Biochemist: The target is a DUF1840 domain-containing protein from Gammaproteobacteria, possibly one domain of it: MLVTFETQAHANITMFGEVAVTLLKLMGLSGTVPGALLAADVPAALERLRQAVAEQSDVPLDPAREPAAKDTGEERHVSLGHRALPLIKLLEDAAAAGQNVMWDNP

The starting binder is a nanobody: EVKLVESGGGLVQPGGSLRLSCAASGFTISDYLSGWYRQTPGKQRDLVADISPNGYPQYGDSVKGRFTISRDNTKNTVYLQMNSLKPEDTAVYYCAARAVDDGGAIYWGQGTQVTVSS

Backbone model:
Amino acid sequence: MLVTFETQAHANITMFGEVAVTLLKLMGLSGTVPGALLAADVPAALERLRQAVAEQSDVPLDPAREPAAKDTGEERHVSLGHRALPLIKLLEDAAAAGQNVMWDNP
Amino acid sequence: EVKLVESGGGLVQPGGSLRLSCAASGFTISDYLSGWYRQTPGKQRDLVADISPNGYPQYGDSVKGRFTISRDNTKNTVYLQMNSLKPEDTAVYYCAARAVDDGGAIYWGQGTQVTVSS
Repeated sequence: MLVTFETQAHANITMFGEVAVTLLKLMGLSGTVPGALLAADVPAALERLRQAVAEQSDVPLDPAREPAAKDTGEERHVSLGHRALPLIKLLEDAAAAGQNVMWDNP
Repeated sequence: EVKLVESGGGLVQPGGSLRLSCAASGFTISDYLSGWYRQTPGKQRDLVADISPNGYPQYGDSVKGRFTISRDNTKNTVYLQMNSLKPEDTAVYYCAARAVDDGGAIYWGQGTQVTVSS
């Protein structure tokens, strides 16, 4: 299952649903797909995700096995922190622009 | 029964205006992040505009300044006023309502065709 995160302030990000749900829960959300995070709530969710990633302290470049890498022909292992970086950037851009964030199955 | 019903689409000349309506039944539209997406053949649906439960609107860059979203809570209806229409605005417009935070529901209308052509 794939999940796409969308905001007017950033290009869409697609990831495996298991990863997406994990990151949503780290943001302090239920992890339900589809869903939305209102602009006013984005800064707090971003901070929760940043703190959760820091507490779980994987080196962002440490490899982890992932089906998406296999499907794209890339053989990479990525940590949860590394997978969170694109979403963190999307949340930063949404927060700076005062935009909602939405996620859905493609 | 949960239902979104769009109306107001049609054929209009460039520079013209249309007003789309999306009437919700079976749920309270103001509890949702609601608005419009549009889709042309062979492309993904793009966000046109949405309005939050608190009434804050957001717009896609290509429509900013030309379109206005609004909500009438007493009619449980969301509106899209489309001004200064261009051929590039030709699409099927879908109303959608997204659950916020504790969601897991997104409701879609059936779509209404907007065609901008001389």

Where do they meet?

Structural biologist: The site spans the target's loop and strand from Leu29 to Leu38, the stretch from Gln99 to Asp104, and Glu6 and Gln8. Numbering is sequential along each chain, with no antibody scheme. All structures and outcomes here are computed rather than measured, with each verdict reflecting how a structure predictor rates the interface. We compare each design with the baseline, the best so far.

Biochemist: What does Gln58→Asn do in the binder's CDR2?

Structural biologist: Predicted affinity is about the same, so the baseline stays. Glutamine hydrogen-bonds to the backbone of target Gly98 and Asn100, whereas the shorter asparagine bonds to target Gln99, apparently an even trade.

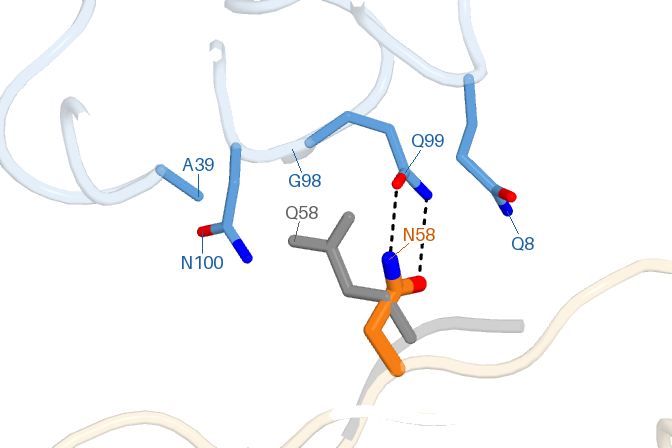
Binder Gln58→Asn is shown with the old side chain gray, the new one orange, and target residues including Gly98, Gln99 and Asn100 blue. Each close-up shows one of several predicted models, with close polar atoms joined by dashes; the text counts only contacts that most of the models share.

Biochemist: And Leu33→Lys in CDR1, with Asp101→Gly and Ile106→Pro in CDR3?

Structural biologist: Computed binding goes down sharply. The original residues touch the target at Leu38, Met102, Ser30, Ala36 and Pro34, among others. The variant cannot be placed reliably, and no single mutation can be blamed.

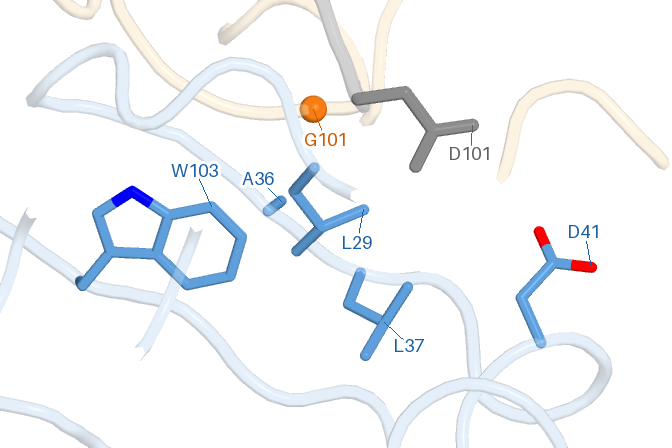
Asp101→Gly is overlaid on the earlier pose near target Leu29, Ala36 and Asp41.

Biochemist: What about Ser52→Asp in CDR2?

Structural biologist: The modelled interaction gets stronger, making this the baseline. Serine only grazes target Leu38, while aspartate rests against it. Closer packing may help, but the new charge has no evident partner.

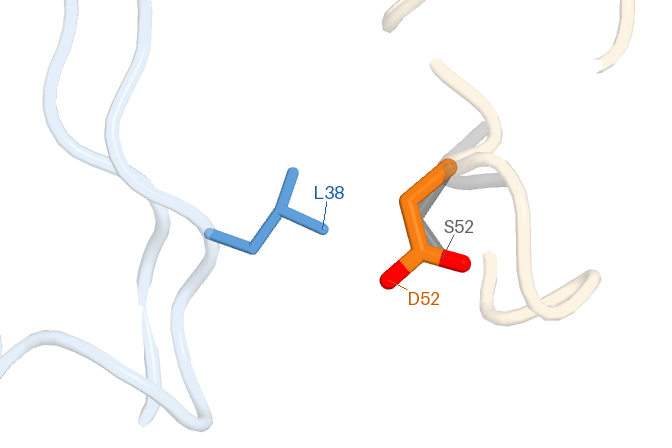
Ser52→Asp appears beside target Leu38.

Biochemist: How does Ile106→Arg fare?

Structural biologist: It is inferior by the score. Arginine gives up isoleucine's contact with target Pro34 for a salt bridge to target Asp104. Binder Arg98 already pairs with that aspartate, so a second positive charge may not repay the lost packing.

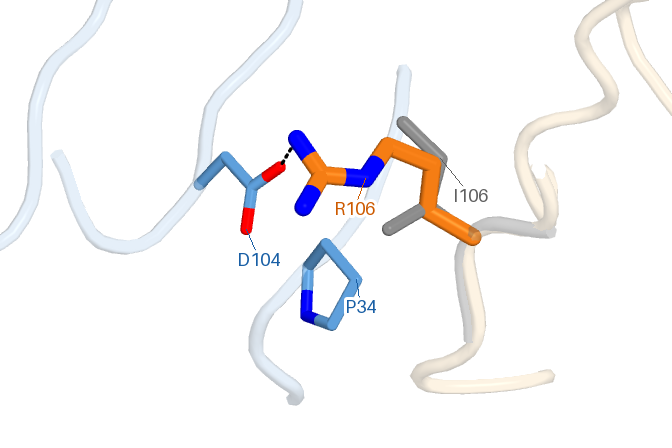
Ile106→Arg is shown with target Pro34 and Asp104.

Biochemist: And Asp50→Glu in CDR2?

Structural biologist: Predicted affinity decreases greatly. Aspartate lies just within reach of target Asn100 and Met102, and with glutamate the binding mode becomes uncertain. The charge is unchanged, so the extra length is the likely problem.

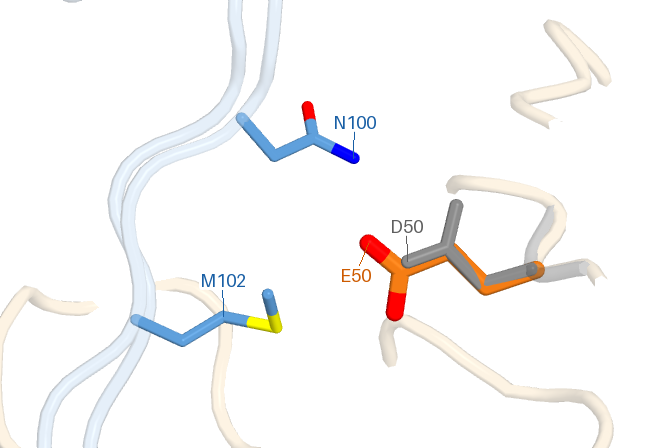
Asp50→Glu is superimposed on the earlier pose beside target Asn100 and Met102.

Biochemist: What happens with Gly104→Phe in CDR3?

Structural biologist: The modelled interaction gets much weaker. Glycine skims target Thr32, Val33 and Pro34, and the variant has no dependable placement. The ring may not fit, or the binder's loop may need glycine's flexibility.

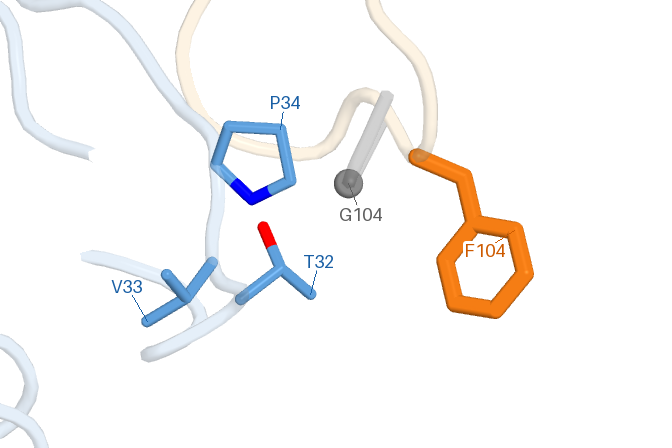
Gly104→Phe is drawn with target Thr32, Val33 and Pro34.

Biochemist: Suppose we combine Gln58→His, Ala99→Gln and Ile106→Tyr?

Structural biologist: That design is far inferior by the score. Histidine keeps the hydrogen bond to target Gly98 but loses the one to Asn100. Binder position 99 loses its backbone pairing with target Ala36, and tyrosine lies against target Asp104 instead of Pro34. Any of these could contribute.

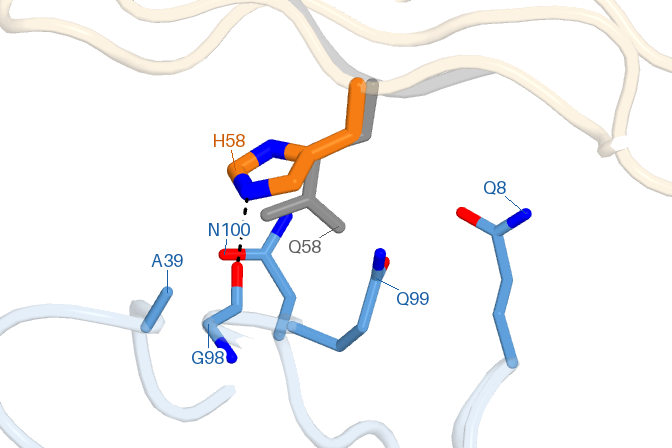
Gln58→His appears near target Gly98, Gln99 and Asn100.

Biochemist: What does Asp101→Trp do?

Structural biologist: Computed binding goes down. Tryptophan keeps the backbone bond to target Ala36 and touches Asp41, but loses aspartate's contact with target Leu29 and hydrogen bonds to Ser30. Bulk seems a poor substitute for those polar contacts.

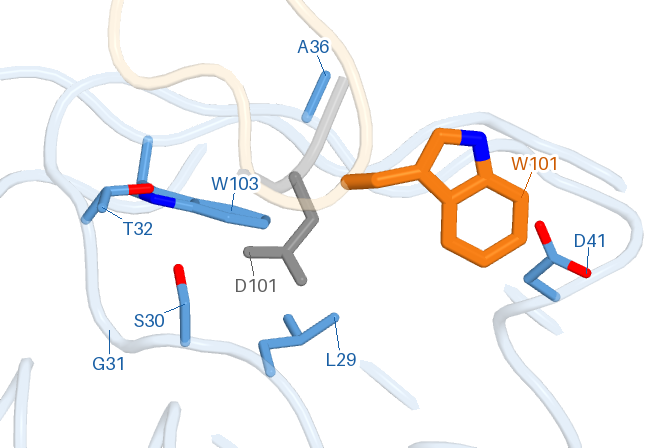
Asp101→Trp is shown among target Leu29, Ser30, Ala36 and Asp41.

Biochemist: And Gln58→Tyr?

Structural biologist: Predicted affinity decreases. The ring leans on target Ala39 and Asn100, but glutamine's hydrogen bonds to the target backbone go unreplaced, which probably accounts for the drop.

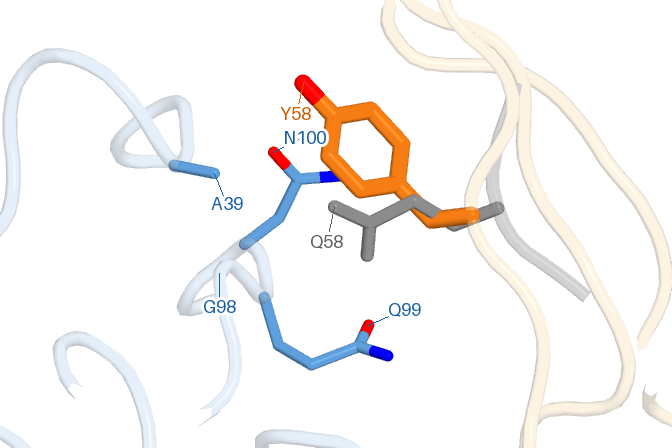
Gln58→Tyr is drawn beside target Ala39, Gly98, Gln99 and Asn100.

Biochemist: How about Arg98→Val in CDR3?

Structural biologist: Computed binding goes up, and this becomes the baseline. Valine retains the packing against target Gly35, Ala36 and Met102, while giving up a hydrogen bond to the Trp103 backbone and the salt bridge to Asp104. A compact, branched side chain may suit this nonpolar patch, though the contacts alone don't explain the gain.

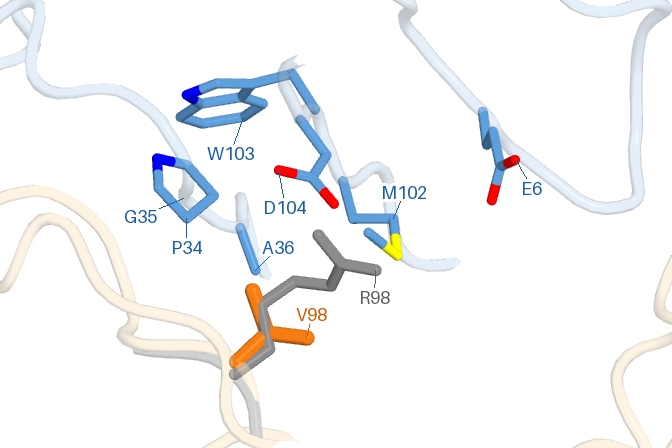
Arg98→Val is shown with target Gly35, Ala36, Met102, Trp103 and Asp104.

Biochemist: What of Asp101→Thr, Ala105→Thr and Ile106→Phe together?

Structural biologist: The modelled interaction gets far weaker. Binder Thr101 keeps only the backbone bond to target Ala36, and position 105 still just brushes target Pro34. Phenylalanine adds contacts with target Met102 and Asp104, while binder Val98 loses touch with Met102. Their effects can't be separated.

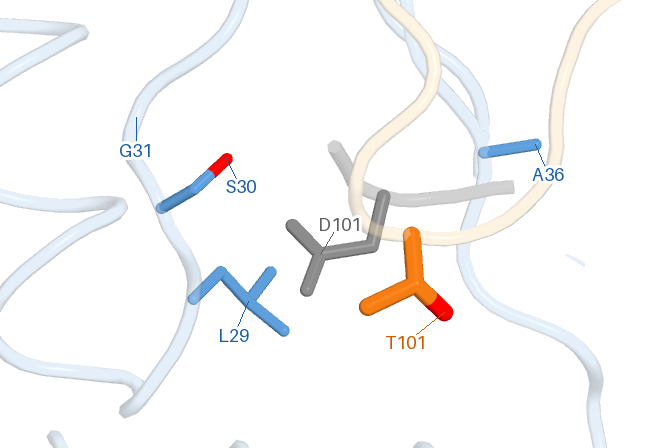
Asp101→Thr appears near target Leu29, Ser30 and Ala36.

Biochemist: And Pro53→Ile, Gln58→Ala and Ile106→Arg?

Structural biologist: Predicted affinity decreases steeply. In the baseline, the proline meets target Leu38, the glutamine target Gln99 and Asn100, and the isoleucine target Pro34. No trustworthy arrangement emerges for the variant, so the cause stays open.

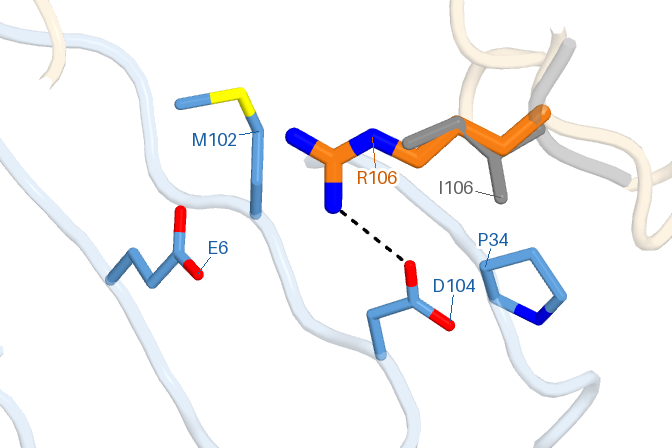
Ile106→Arg is drawn with target Glu6, Pro34, Met102 and Asp104.

Biochemist: What about Leu33→Ile, Asp50→Asn and Gly104→Ala?

Structural biologist: By the score, it is greatly inferior. Before the change, leucine sits against target Ala36, Leu38 and Asn100, aspartate hydrogen-bonds to Asn100, and glycine skirts the target's loop. Afterwards the docking is uncertain. Even conservative mutations can be costly together.

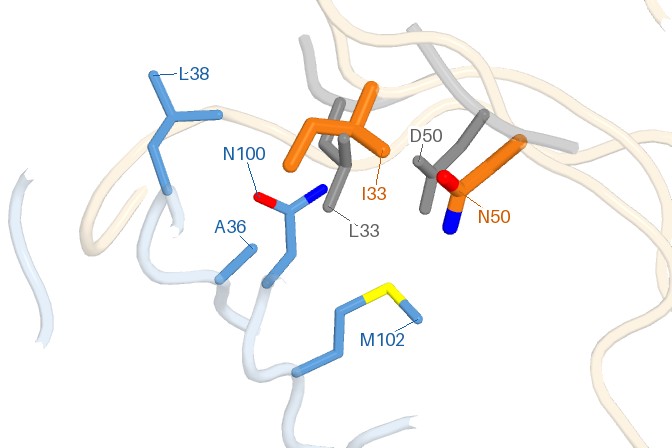
Leu33→Ile and Asp50→Asn are shown near target Ala36, Leu38, Asn100 and Met102.

Biochemist: How do Gln58→Asn, Asp102→Gln and Ile106→Arg fare together?

Structural biologist: Predicted affinity increases, and all three enter the baseline. Asparagine hydrogen-bonds to target Gln99 in place of the Asn100 backbone, and binder position 102 remains at the fringe of target Ser30 and Thr32. Arginine keeps the contact with target Pro34 and forms salt bridges to both Glu6 and Asp104. With binder Arg98 gone, it may have that acidic patch to itself, but this design doesn't isolate its contribution.

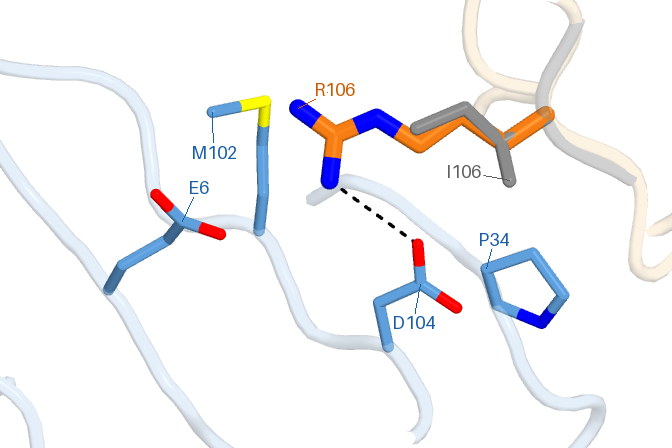
Ile106→Arg appears among target Glu6, Pro34, Met102 and Asp104.

Biochemist: What does Leu33→Met do?

Structural biologist: Computed binding goes down a long way. Leucine nestles against target Ala36, Asn100 and Met102, whereas the methionine variant finds no convincing fit. Both are hydrophobic, so shape probably matters here.

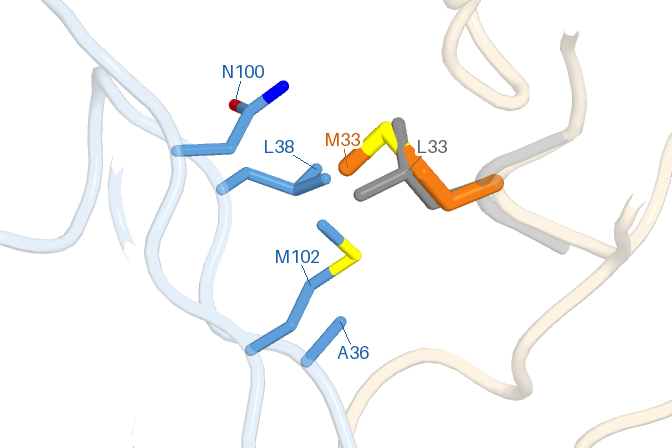
Leu33→Met is shown with target Ala36, Leu38, Asn100 and Met102.

Biochemist: And Asp101→Leu?

Structural biologist: The modelled interaction gets much weaker. Aspartate touches target Leu29 and, through side chain and backbone, hydrogen-bonds to Ser30, Thr32 and Ala36. Leucine holds no consistent contact, suggesting that a greasy side chain is ill suited to this polar spot.

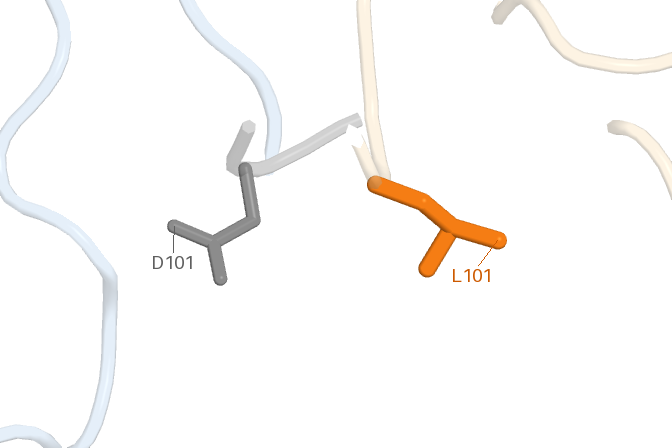
Asp101→Leu is shown with the old binder overlaid on the new pose.

Biochemist: What happens with Asp52→Gly?

Structural biologist: Predicted affinity decreases. Glycine, like the original serine, hardly reaches target Leu38, which supports the idea that aspartate helps by packing there.

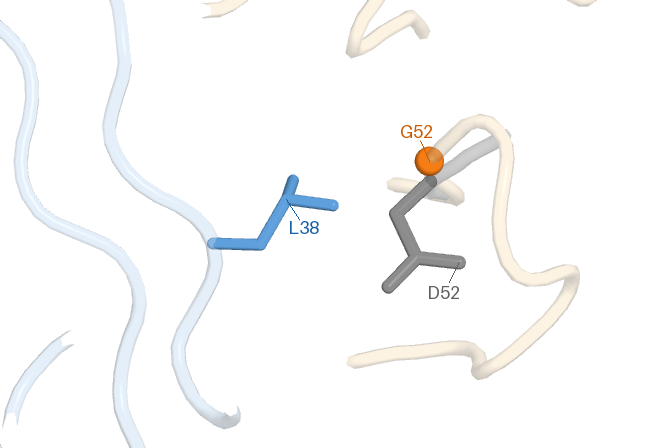
Asp52→Gly is drawn beside target Leu38.

Biochemist: And Asp101→Gly by itself?

Structural biologist: It is inferior by the score. The backbone bond to target Ala36 survives, but this residue's contacts with Leu29, Ser30 and Thr32 vanish. Binder Gly103 picks up a backbone bond to target Thr32, apparently too little to compensate.

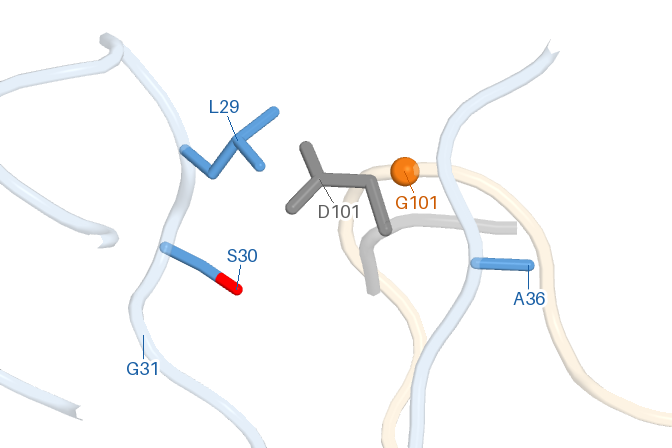
Asp101→Gly appears near target Leu29, Ser30 and Ala36.

Biochemist: What about Arg106→Glu?

Structural biologist: Computed binding goes down sharply. Glutamate still touches target Pro34, but loses both salt bridges and puts a negative charge near target Asp104, where repulsion is likely. Binder Val98 also loses contact with target Met102.

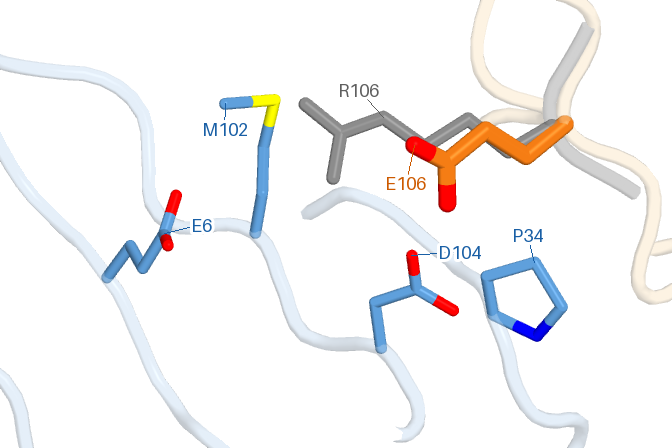
Arg106→Glu is shown with target Glu6, Pro34, Met102 and Asp104.

Biochemist: Which design is best overall?

Structural biologist: The one carrying Ser52→Asp, Gln58→Asn, Arg98→Val, Asp102→Gln and Ile106→Arg. It is far superior to the start by the score, and its interface is predicted with confidence.

Its sequence is: EVKLVESGGGLVQPGGSLRLSCAASGFTISDYLSGWYRQTPGKQRDLVADIDPNGYPNYGDSVKGRFTISRDNTKNTVYLQMNSLKPEDTAVYYCAAVAVDQGGARYWGQGTQVTVSS

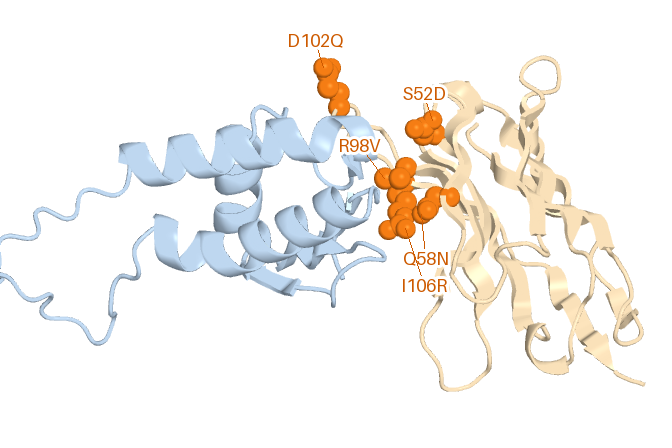
The whole complex shows the target in pale blue and the binder in pale orange, with side chains that differ from the start as orange spheres.

Biochemist: So what does this target want from a binder?

Structural biologist: The predictions favor a CDR3 that pairs with the backbone of target Ala36 through binder Ala99 and Asp101. That aspartate also grips the target's Ser30 loop, and it outranks tryptophan, leucine and glycine. At binder position 98 they favor compact valine against target Met102, and alongside it Arg106, facing target Glu6 and Asp104.

In the binder's other loops, they favor Leu33 against the target's strands, short Asp50 beside target Asn100, Asp52 on target Leu38, and a hydrogen-bonding amide, glutamine or asparagine, at position 58.

The binder mutations they argue against include methionine at 33, glutamate at 50, tyrosine at 58, a bulky ring at 104 and a negative charge at 106. They also caution against judging by salt bridges alone: one design gains a bridge and its predicted affinity decreases, while another loses a bridge and its predicted affinity increases.